# Designing a nanobody against a plasmid maintenance system killer protein

The target is a plasmid maintenance system killer protein from the Terrabacteria group.

Target sequence: MAFERQAYKRLDILEAAPNKEALMQLPSNRFEALSGDRKGQYSIRINNKWRICFNWPDDSPTPFNIEIVDYH

Starting nanobody binder, numbered sequentially like the target: QVQLVESGGGVVQAGGSLRLSCAASGSGVYLNTMAWYRQAPGNVRRLVAAINRSGSSTNYEDSVRGRFTISRDNAENTVSLQMNSLKPEDTAIYYCNVRFFDRPTLKVQESWGQGTQVTVSS

In silico complex, binder last:
């Protein structure tokens, strides 16, 4: 219950953002650039367990490859 | 999967109005941003208008700002485009688009309508 509501809220924040900088400016996002197998991707926080991962290169008007992942 | 059904296209004289509508259906999904795109012959498909789930954020192509209005009804899972003061350069195939969260796969996907023709005669 709480997970889905938190996930949907964070997805709406991601999809409404005009650019990556808008995501960085909201502290609750806990914006990160990812490494390893996800190098070139970014994440924002849903809760202590879950994050949203996505691609957003500078020449893209929107994020893509958006998925929720378990960060444990 | 999300299935989209568009309606409201047709032929209209310059200066006229049309209202496009698009109904989305699917199970196990959460509908995020809904949008209208258009494609004139020989051109790439381009964004016309987009609206986020709450309706708090809208985006319009500059050439339609002030003439077109995007709206959505989340109870009916529909997005509409009110097109006023139509010009011949608005002639195109208009496509409904939705970005949706697929609960089983935990991924955001896109779905497109088949397109509806809008023709504005001078």
């Amino acid at each position: 219950m709480a997970f889905e509501r938190q996930a949907y809220k964070r997805l709406d924040i991601l999809e409404a953002a005009p650019n990556k900088e808008a995501l960085m400016q909201l502290p609750s996002n806990r914006f990160e650039a990812l490494s390893g197998d996800r190098k070139g991707q970014y994440s924002i926080r849903i809760n202590n367990k879950w994050r949203i991962c996505f691609n957003w290169p500078d020449d893209s008007p929107t994020p893509f490859n958006i998925e929720i992942v378990d960060y444990h | 999967q999300v299935q989209l059904v568009e309606s409201g296209g047709g032929v209209v004289q310059a200066g006229g109005s049309l209202r496009l509508s698009c109904a989305a259906s699917g199970s196990g999904v959460y509908l995020n941003t809904m949008a209208w795109y258009r494609q004139a012959p020989g051109n790439v498909r381009r964004l016309v208008a987009a609206i986020n789930r709450s309706g708090s954020s809208t985006n319009y192509e500059d050439s339609v700002r002030g003439r077109f209005t995007i709206s959505r009804d989340n109870a009916e899972n529909t997005v509409s485009l009110q097109m006023n003061s139509l010009k011949p350069e608005d002639t195109a195939i208009y496509y409904c688009n939705v970005r949706f969260f697929d609960r089983p796969t935990l991924k955001v996907q896109e779905s497109w309508g088949q397109g509806t023709q809008v023709t504005v005669s001078s």

All complexes here are computed models, and all binding outcomes are predictions rather than measurements.

## Round 1

Q: The starting binder is the first template, or best design so far. What follows from Y to R at position 30 (CDR1), plus F to I at 101, L to H at 106 and V to L at 108 (CDR3)?

A: Predicted affinity falls. The binder shifts, with R30 and I101 reaching target E4. Binder positions 106 and 108 lose their backbone hydrogen bonds to target I68 and I66. New contacts, including H106 with target W50, apparently do not compensate.

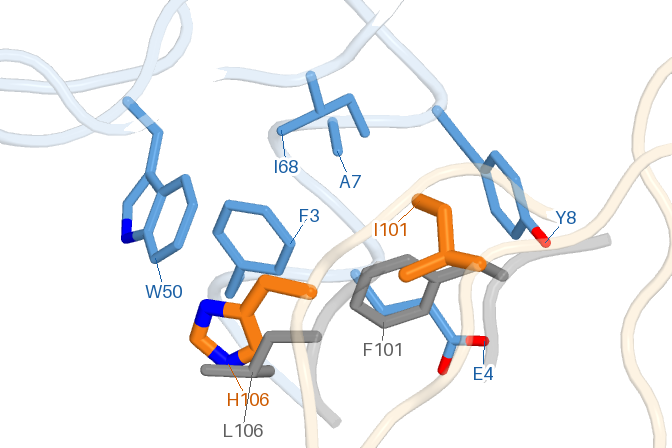
F to I at 101 and L to H at 106 near target Y8, W50 and I68, with the old binder overlaid on the new pose; close-ups show old side chains gray, new ones orange and target residues blue. Only one of the repeated predictions is pictured each time, with dashes for its possible hydrogen bonds; the description keeps to bonds found in a majority of the models.

## Round 2

Q: How does the template respond to R to H at position 99, L to W at 106 and V to Y at 108, all in CDR3?

A: Predicted binding is sharply reduced, and no reliable complex emerges. Histidine is shorter and mostly neutral, a poor substitute in R99's salt bridge to target E15. The large rings may also crowd the backbone pairing with target I66 and I68.

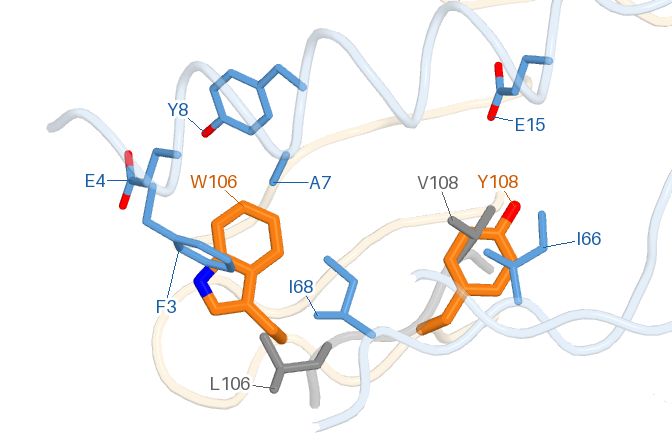
L to W at 106 and V to Y at 108 near target I66 and I68.

## Round 3

Q: What comes of Y to L at position 30 in CDR1, with P to V at 104 and T to S at 105 in CDR3?

A: The variant underperforms badly in silico, and its placement is uncertain. Only Y30 had a lasting contact, against the target's helical Y8. Losing that aromatic pairing may matter, but so may altered loop shape.

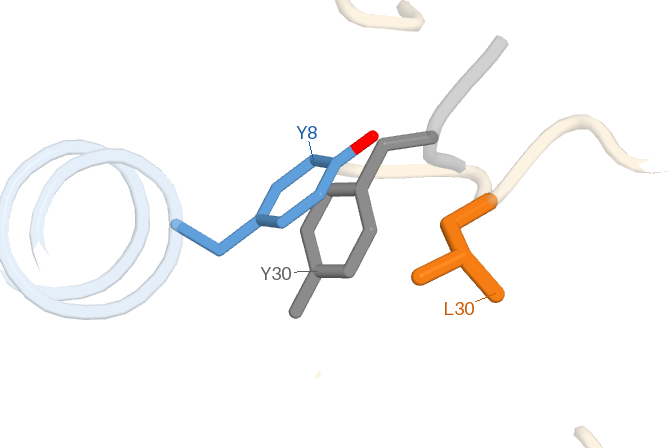
Y to L at 30 beside target Y8.

## Round 4

Q: What do F to L at position 101 and K to R at 107 do in CDR3?

A: Predicted binding is essentially unchanged, so the template stays. R107 adds a salt bridge to target E67, which lysine only rested against, and CDR2 gains hydrogen bonds to target D12. Meanwhile L101 keeps target Y8 and I68 but loses L11. Gains and losses may cancel.

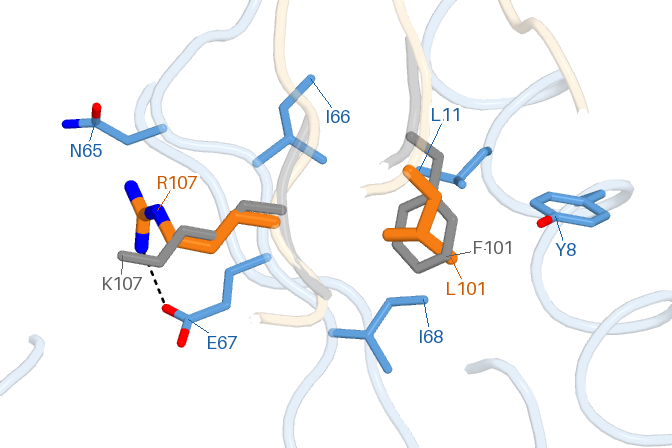
F to L at 101 and K to R at 107 with target Y8, L11, E67 and I68.

## Round 5

Q: What about R to H at positions 53 (CDR2) and 99 (CDR3), with F to M at 101?

A: The set is predicted to impair binding. H99 hydrogen-bonds to target E15 but lacks arginine's salt bridge and its bond to the target P63 backbone. M101 loses target L11. These losses seem to outweigh H53's new backbone bond to target D12.

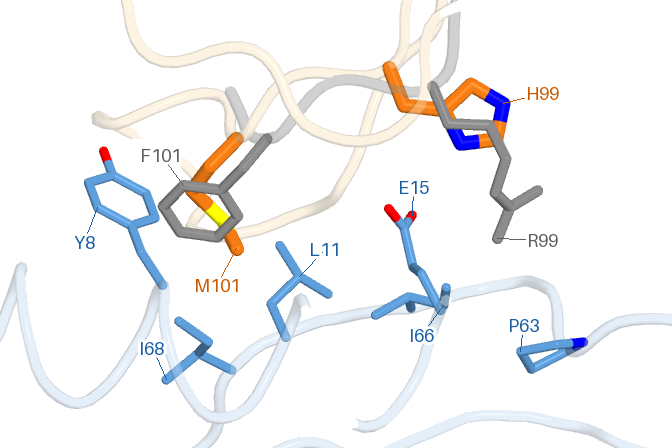
F to M at 101 and R to H at 99 near target L11, E15 and P63.

## Round 6

Q: How does the binder fare with N to K at position 32 in CDR1 and K to H at 107?

A: Predicted affinity falls. K32 forms salt bridges to target D12 and E15, and H107 hydrogen-bonds to target E67. However, binder R99 loses its snug fit against E15 and its bond to target P63. The added lysine may compete with R99.

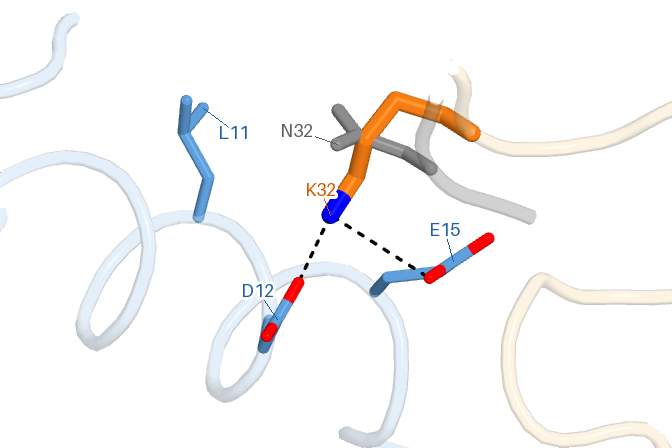
N to K at 32 with target L11, D12 and E15.

## Round 7

Q: What happens with L to I at position 31 (CDR1), F to L at 101, P to V at 104 and K to R at 107?

A: Predicted binding is improved, and this becomes the template. R107 forms a salt bridge to target E67, while L101 retains target Y8, L11 and I68. Binder N32 and V108 also reach L11. Only I31 and V104 distinguish this design from round 4; neither holds a target contact, so together they may help through loop shape.

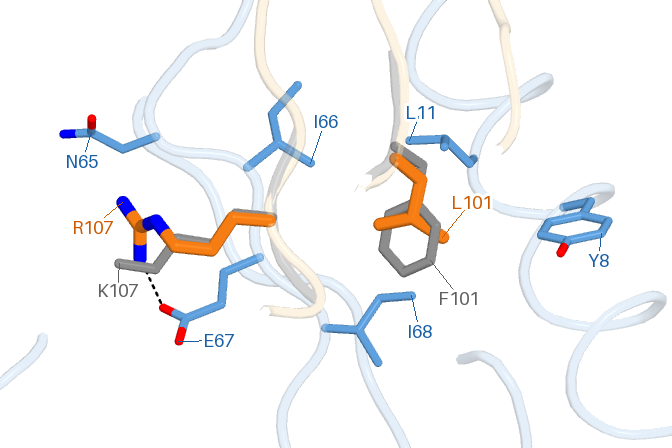
F to L at 101 and K to R at 107 among target Y8, L11, E67 and I68.

## Round 8

Q: What is the effect of L to V at position 106 and R to W at 107?

A: Predicted affinity falls steeply, with no dependable binding geometry. Tryptophan cannot replace R107's charge pairing with target E67, and the shorter valine may cover the neighboring strand residue I68 less well than L106 did.

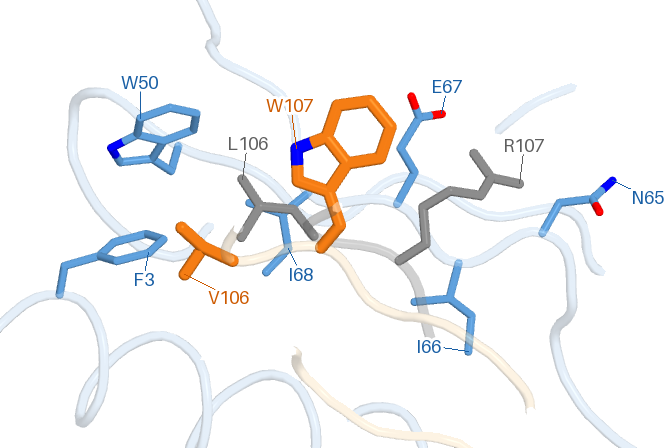
L to V at 106 and R to W at 107 near target E67 and I68.

## Round 9

Q: What results from T to K at position 33 in CDR1 and T to S at 105?

A: The pair outperforms the template in silico and is carried forward. Where T33 hydrogen-bonded to target E15, the longer K33 lies along that residue and bonds to its backbone. Binder S54 gains a hydrogen bond to target D12, while S105 stays off the interface. Neither substitution can take sole credit.

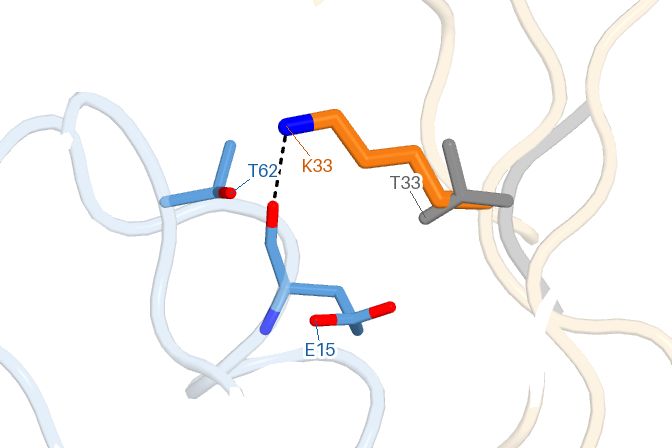
T to K at 33 near target E15 and T62.

## Round 10

Q: How do K to Y at position 33, R to I at 99, R to V at 103 and V to W at 108 play out?

A: They are predicted to impair binding severely, and the complex cannot be modeled with confidence. Both positive side chains facing target E15 are gone, as is the arginine that hydrogen-bonded to target Y8. W108 may also be too large beside target L11 and I66.

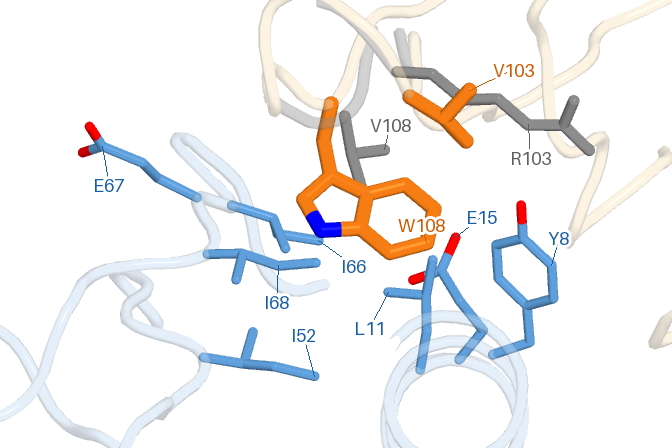
V to W at 108 and R to V at 103, overlaid on the earlier pose, near target Y8, L11 and I66.

## Round 11

Q: What follows from Y to N at position 30, with R to Y at 53 and S to K at 57 in CDR2?

A: Predicted binding is greatly reduced. N30 still meets target Y8, Y53 keeps the backbone bond to target D12, and K57 settles against target A16. Binder K33 loses its bond to the E15 backbone, and N52 loosens against D12 and A16. These modest changes do not fully explain the drop.

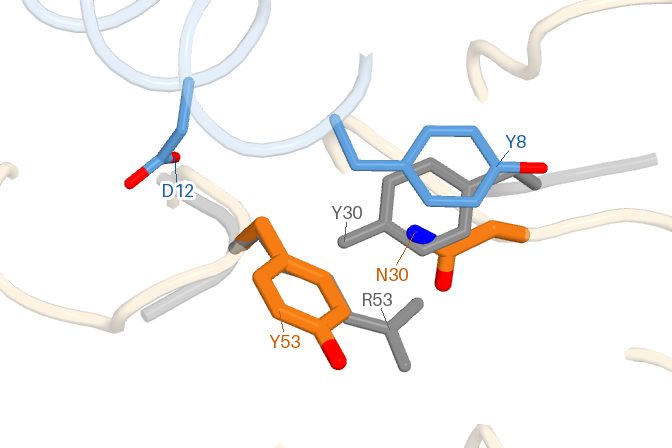
Y to N at 30 and R to Y at 53 beside target Y8 and D12.

## Round 12

Q: What about Y to H at position 30, N to I at 52 and S to T at 54 (both CDR2), and L to F at 101?

A: This variant underperforms in silico. H30 gains a hydrogen bond to target D12 and F101 reaches target L11. But binder positions 52, 53 and 54 lose their bonds to D12, and R103 loses its bond to target Y8. The weakened polar network is a plausible cause.

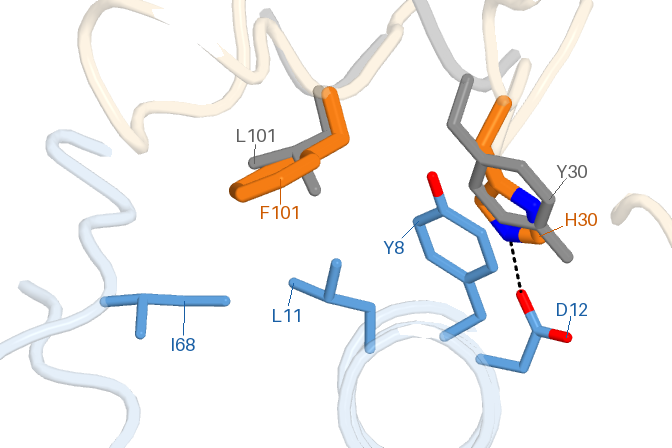
L to F at 101 and Y to H at 30 with target Y8, L11 and D12.

## Round 13

Q: What happens when leucine enters twice, Y to L at position 30 and R to L at 103?

A: Predicted affinity falls. Both leucines touch target E4, and L30 stays against target Y8. L103's side chain cannot make arginine's hydrogen bond to Y8, and binder L101 loses that ring too, which may explain the decline.

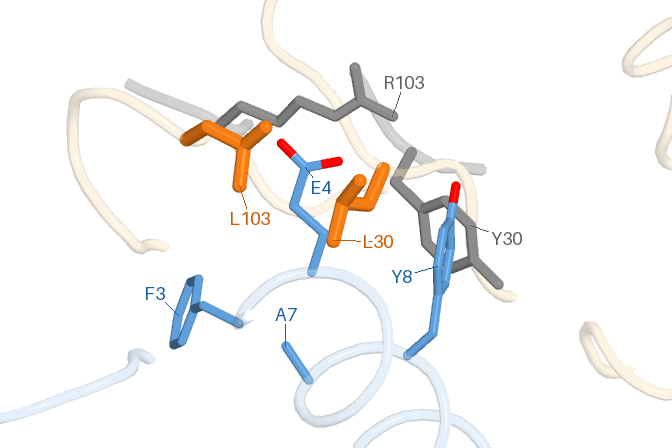
Y to L at 30 and R to L at 103 near target E4 and Y8.

## Round 14

Q: How does the template take N to L at position 32, K to T at 33 and D to N at 102 (CDR3)?

A: Predicted affinity rises, giving a new template. L32 lies against target E15, whereas N32 touched L11, and the restored T33 hydrogen-bonds to E15. Binder Y30 gains a hydrogen bond to target D12 as N52 lets go of it. N102 has no lasting contact, but removing a negative charge may suit this acidic surface.

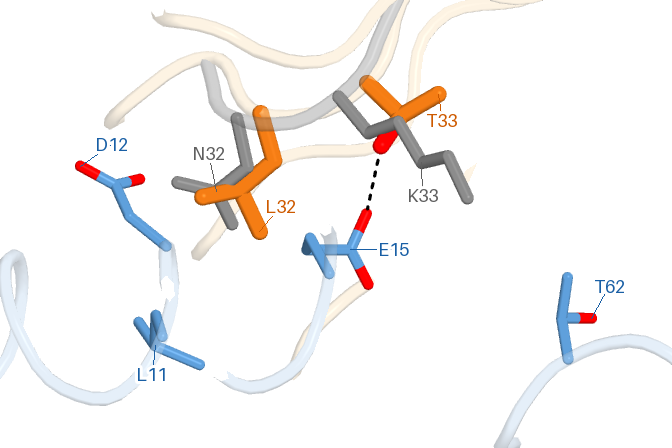
N to L at 32 and K to T at 33 with target L11, D12 and E15.

## Round 15

Q: What comes of L to V at position 32, L to F at 101, L to P at 106 and R to K at 107?

A: Predicted binding is drastically reduced, leaving no trustworthy pose. F101 and K107 were tolerated in the starting binder, so suspicion falls on the others. Proline lacks a backbone NH and could disrupt L106's pairing with target I68, while V32 may fall short of target E15.

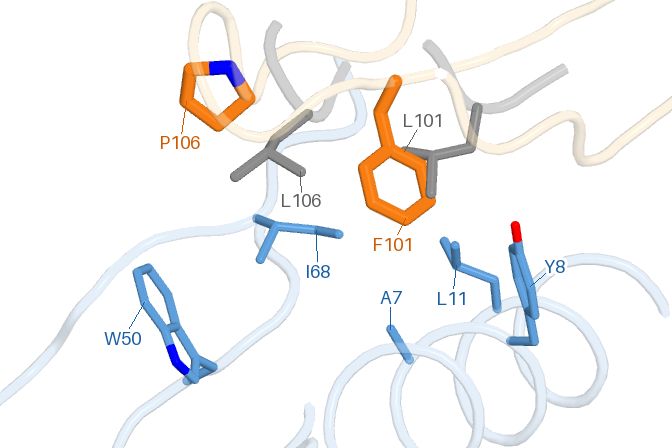
L to F at 101 and L to P at 106 near target Y8, L11 and I68.

## Round 16

Q: What is the effect of Y to I at position 30, T to R at 33 and R to P at 103?

A: The variant underperforms by a wide margin in silico. I30 keeps target Y8 but loses D12, and P103 gives up the hydrogen bond to Y8. R33 lies against target E15 while binder R99 loses its salt bridge there, suggesting the arginines compete.

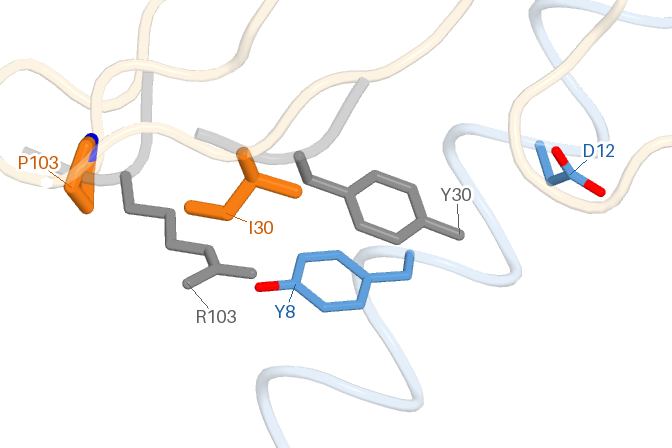
Y to I at 30 and R to P at 103 near target Y8 and D12.

## Round 17

Q: What if Y to I at position 30 and T to R at 33 come with R to Y at 53?

A: Predicted affinity falls sharply. I30 leaves target Y8 and D12 for E4, and R33 only grazes target E15. Y53 gains a backbone bond to D12, but binder R99 loses target P63. With R103 intact here, the substitutions shared with round 16 look suspect.

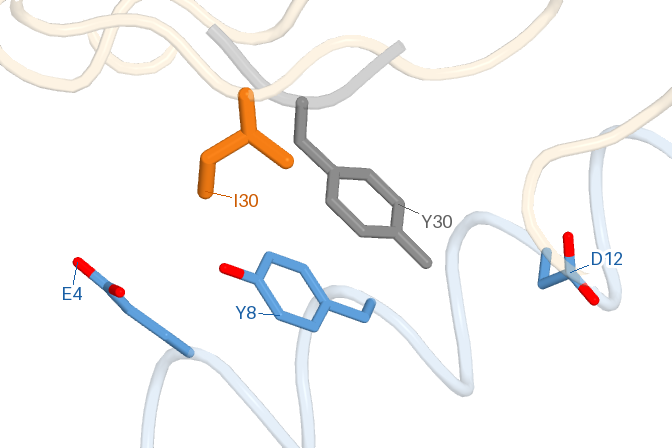
Y to I at 30 with target E4, Y8 and D12.

## Round 18

Q: How does the binder fare with Y to S at position 30, T to N at 33 and R to F at 99?

A: The combination is predicted to impair binding greatly. S30 hydrogen-bonds to target Y8 but loses D12, while N33 keeps a bond to target E15. F99 makes neither of arginine's links to target E15 and P63, and binder L101 loses target Y8 and L11. Both polar and hydrophobic anchoring appear weakened.

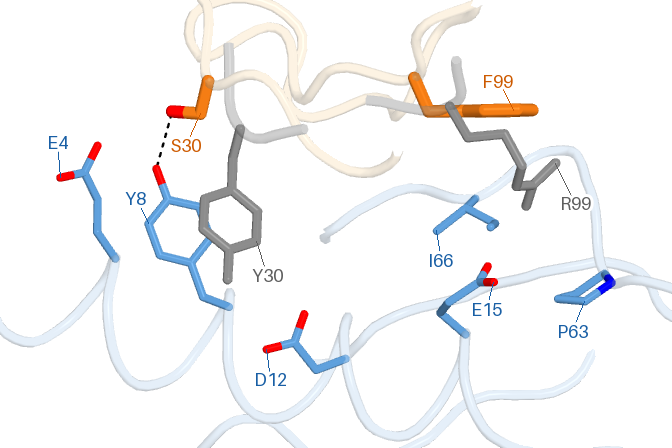
Y to S at 30 and R to F at 99 near target Y8, D12, E15 and P63.

## What this target wants from a binder

The round 14 design is the best overall, with a confidently modeled interface and far better predicted binding than the start. It carries I31, L32, L101, N102, V104, S105 and R107.

Final sequence: QVQLVESGGGVVQAGGSLRLSCAASGSGVYILTMAWYRQAPGNVRRLVAAINRSGSSTNYEDSVRGRFTISRDNAENTVSLQMNSLKPEDTAIYYCNVRFLNRVSLRVQESWGQGTQVTVSS

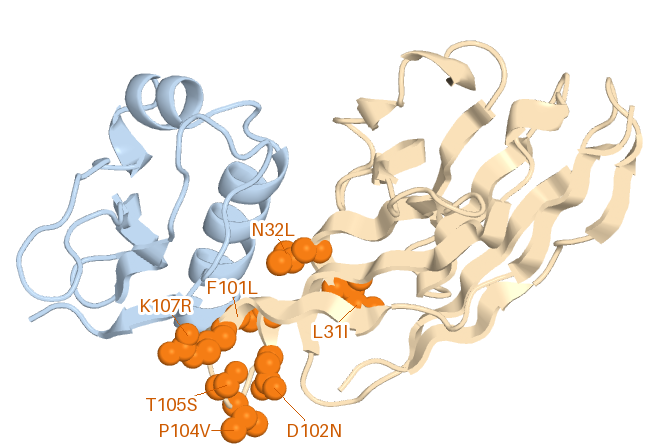
The final complex, with the target pale blue, the binder pale orange and side chains that differ from the start as orange spheres.

Substitutions always came in groups, so preferences at single positions are inferences.

Along the target helix, the predictions favor binder Y30, whose ring meets Y8 and whose hydroxyl can bond to D12. Binder R103 adds a hydrogen bond to Y8, and R53 rests against D12. Around target E15, they favor a long, positive R99, which also reaches the P63 backbone, supported by nonpolar L32 and small, polar T33.

In the target's hydrophobic patch of Y8, L11 and I68, they favor a nonpolar side chain such as L101. Binder L106 and V108 supply moderately sized aliphatic side chains and backbone pairing with target I68 and I66, while R107 between them pairs with E67.

The predictions disfavor replacing Y30, R99 or R103, and placing bulky rings at 106 to 108 or proline at 106. They also caution against adding positive charge indiscriminately near target E15: K33 was tolerated, but K32 and R33 appeared only in designs where R99's contacts eroded and predicted binding fell.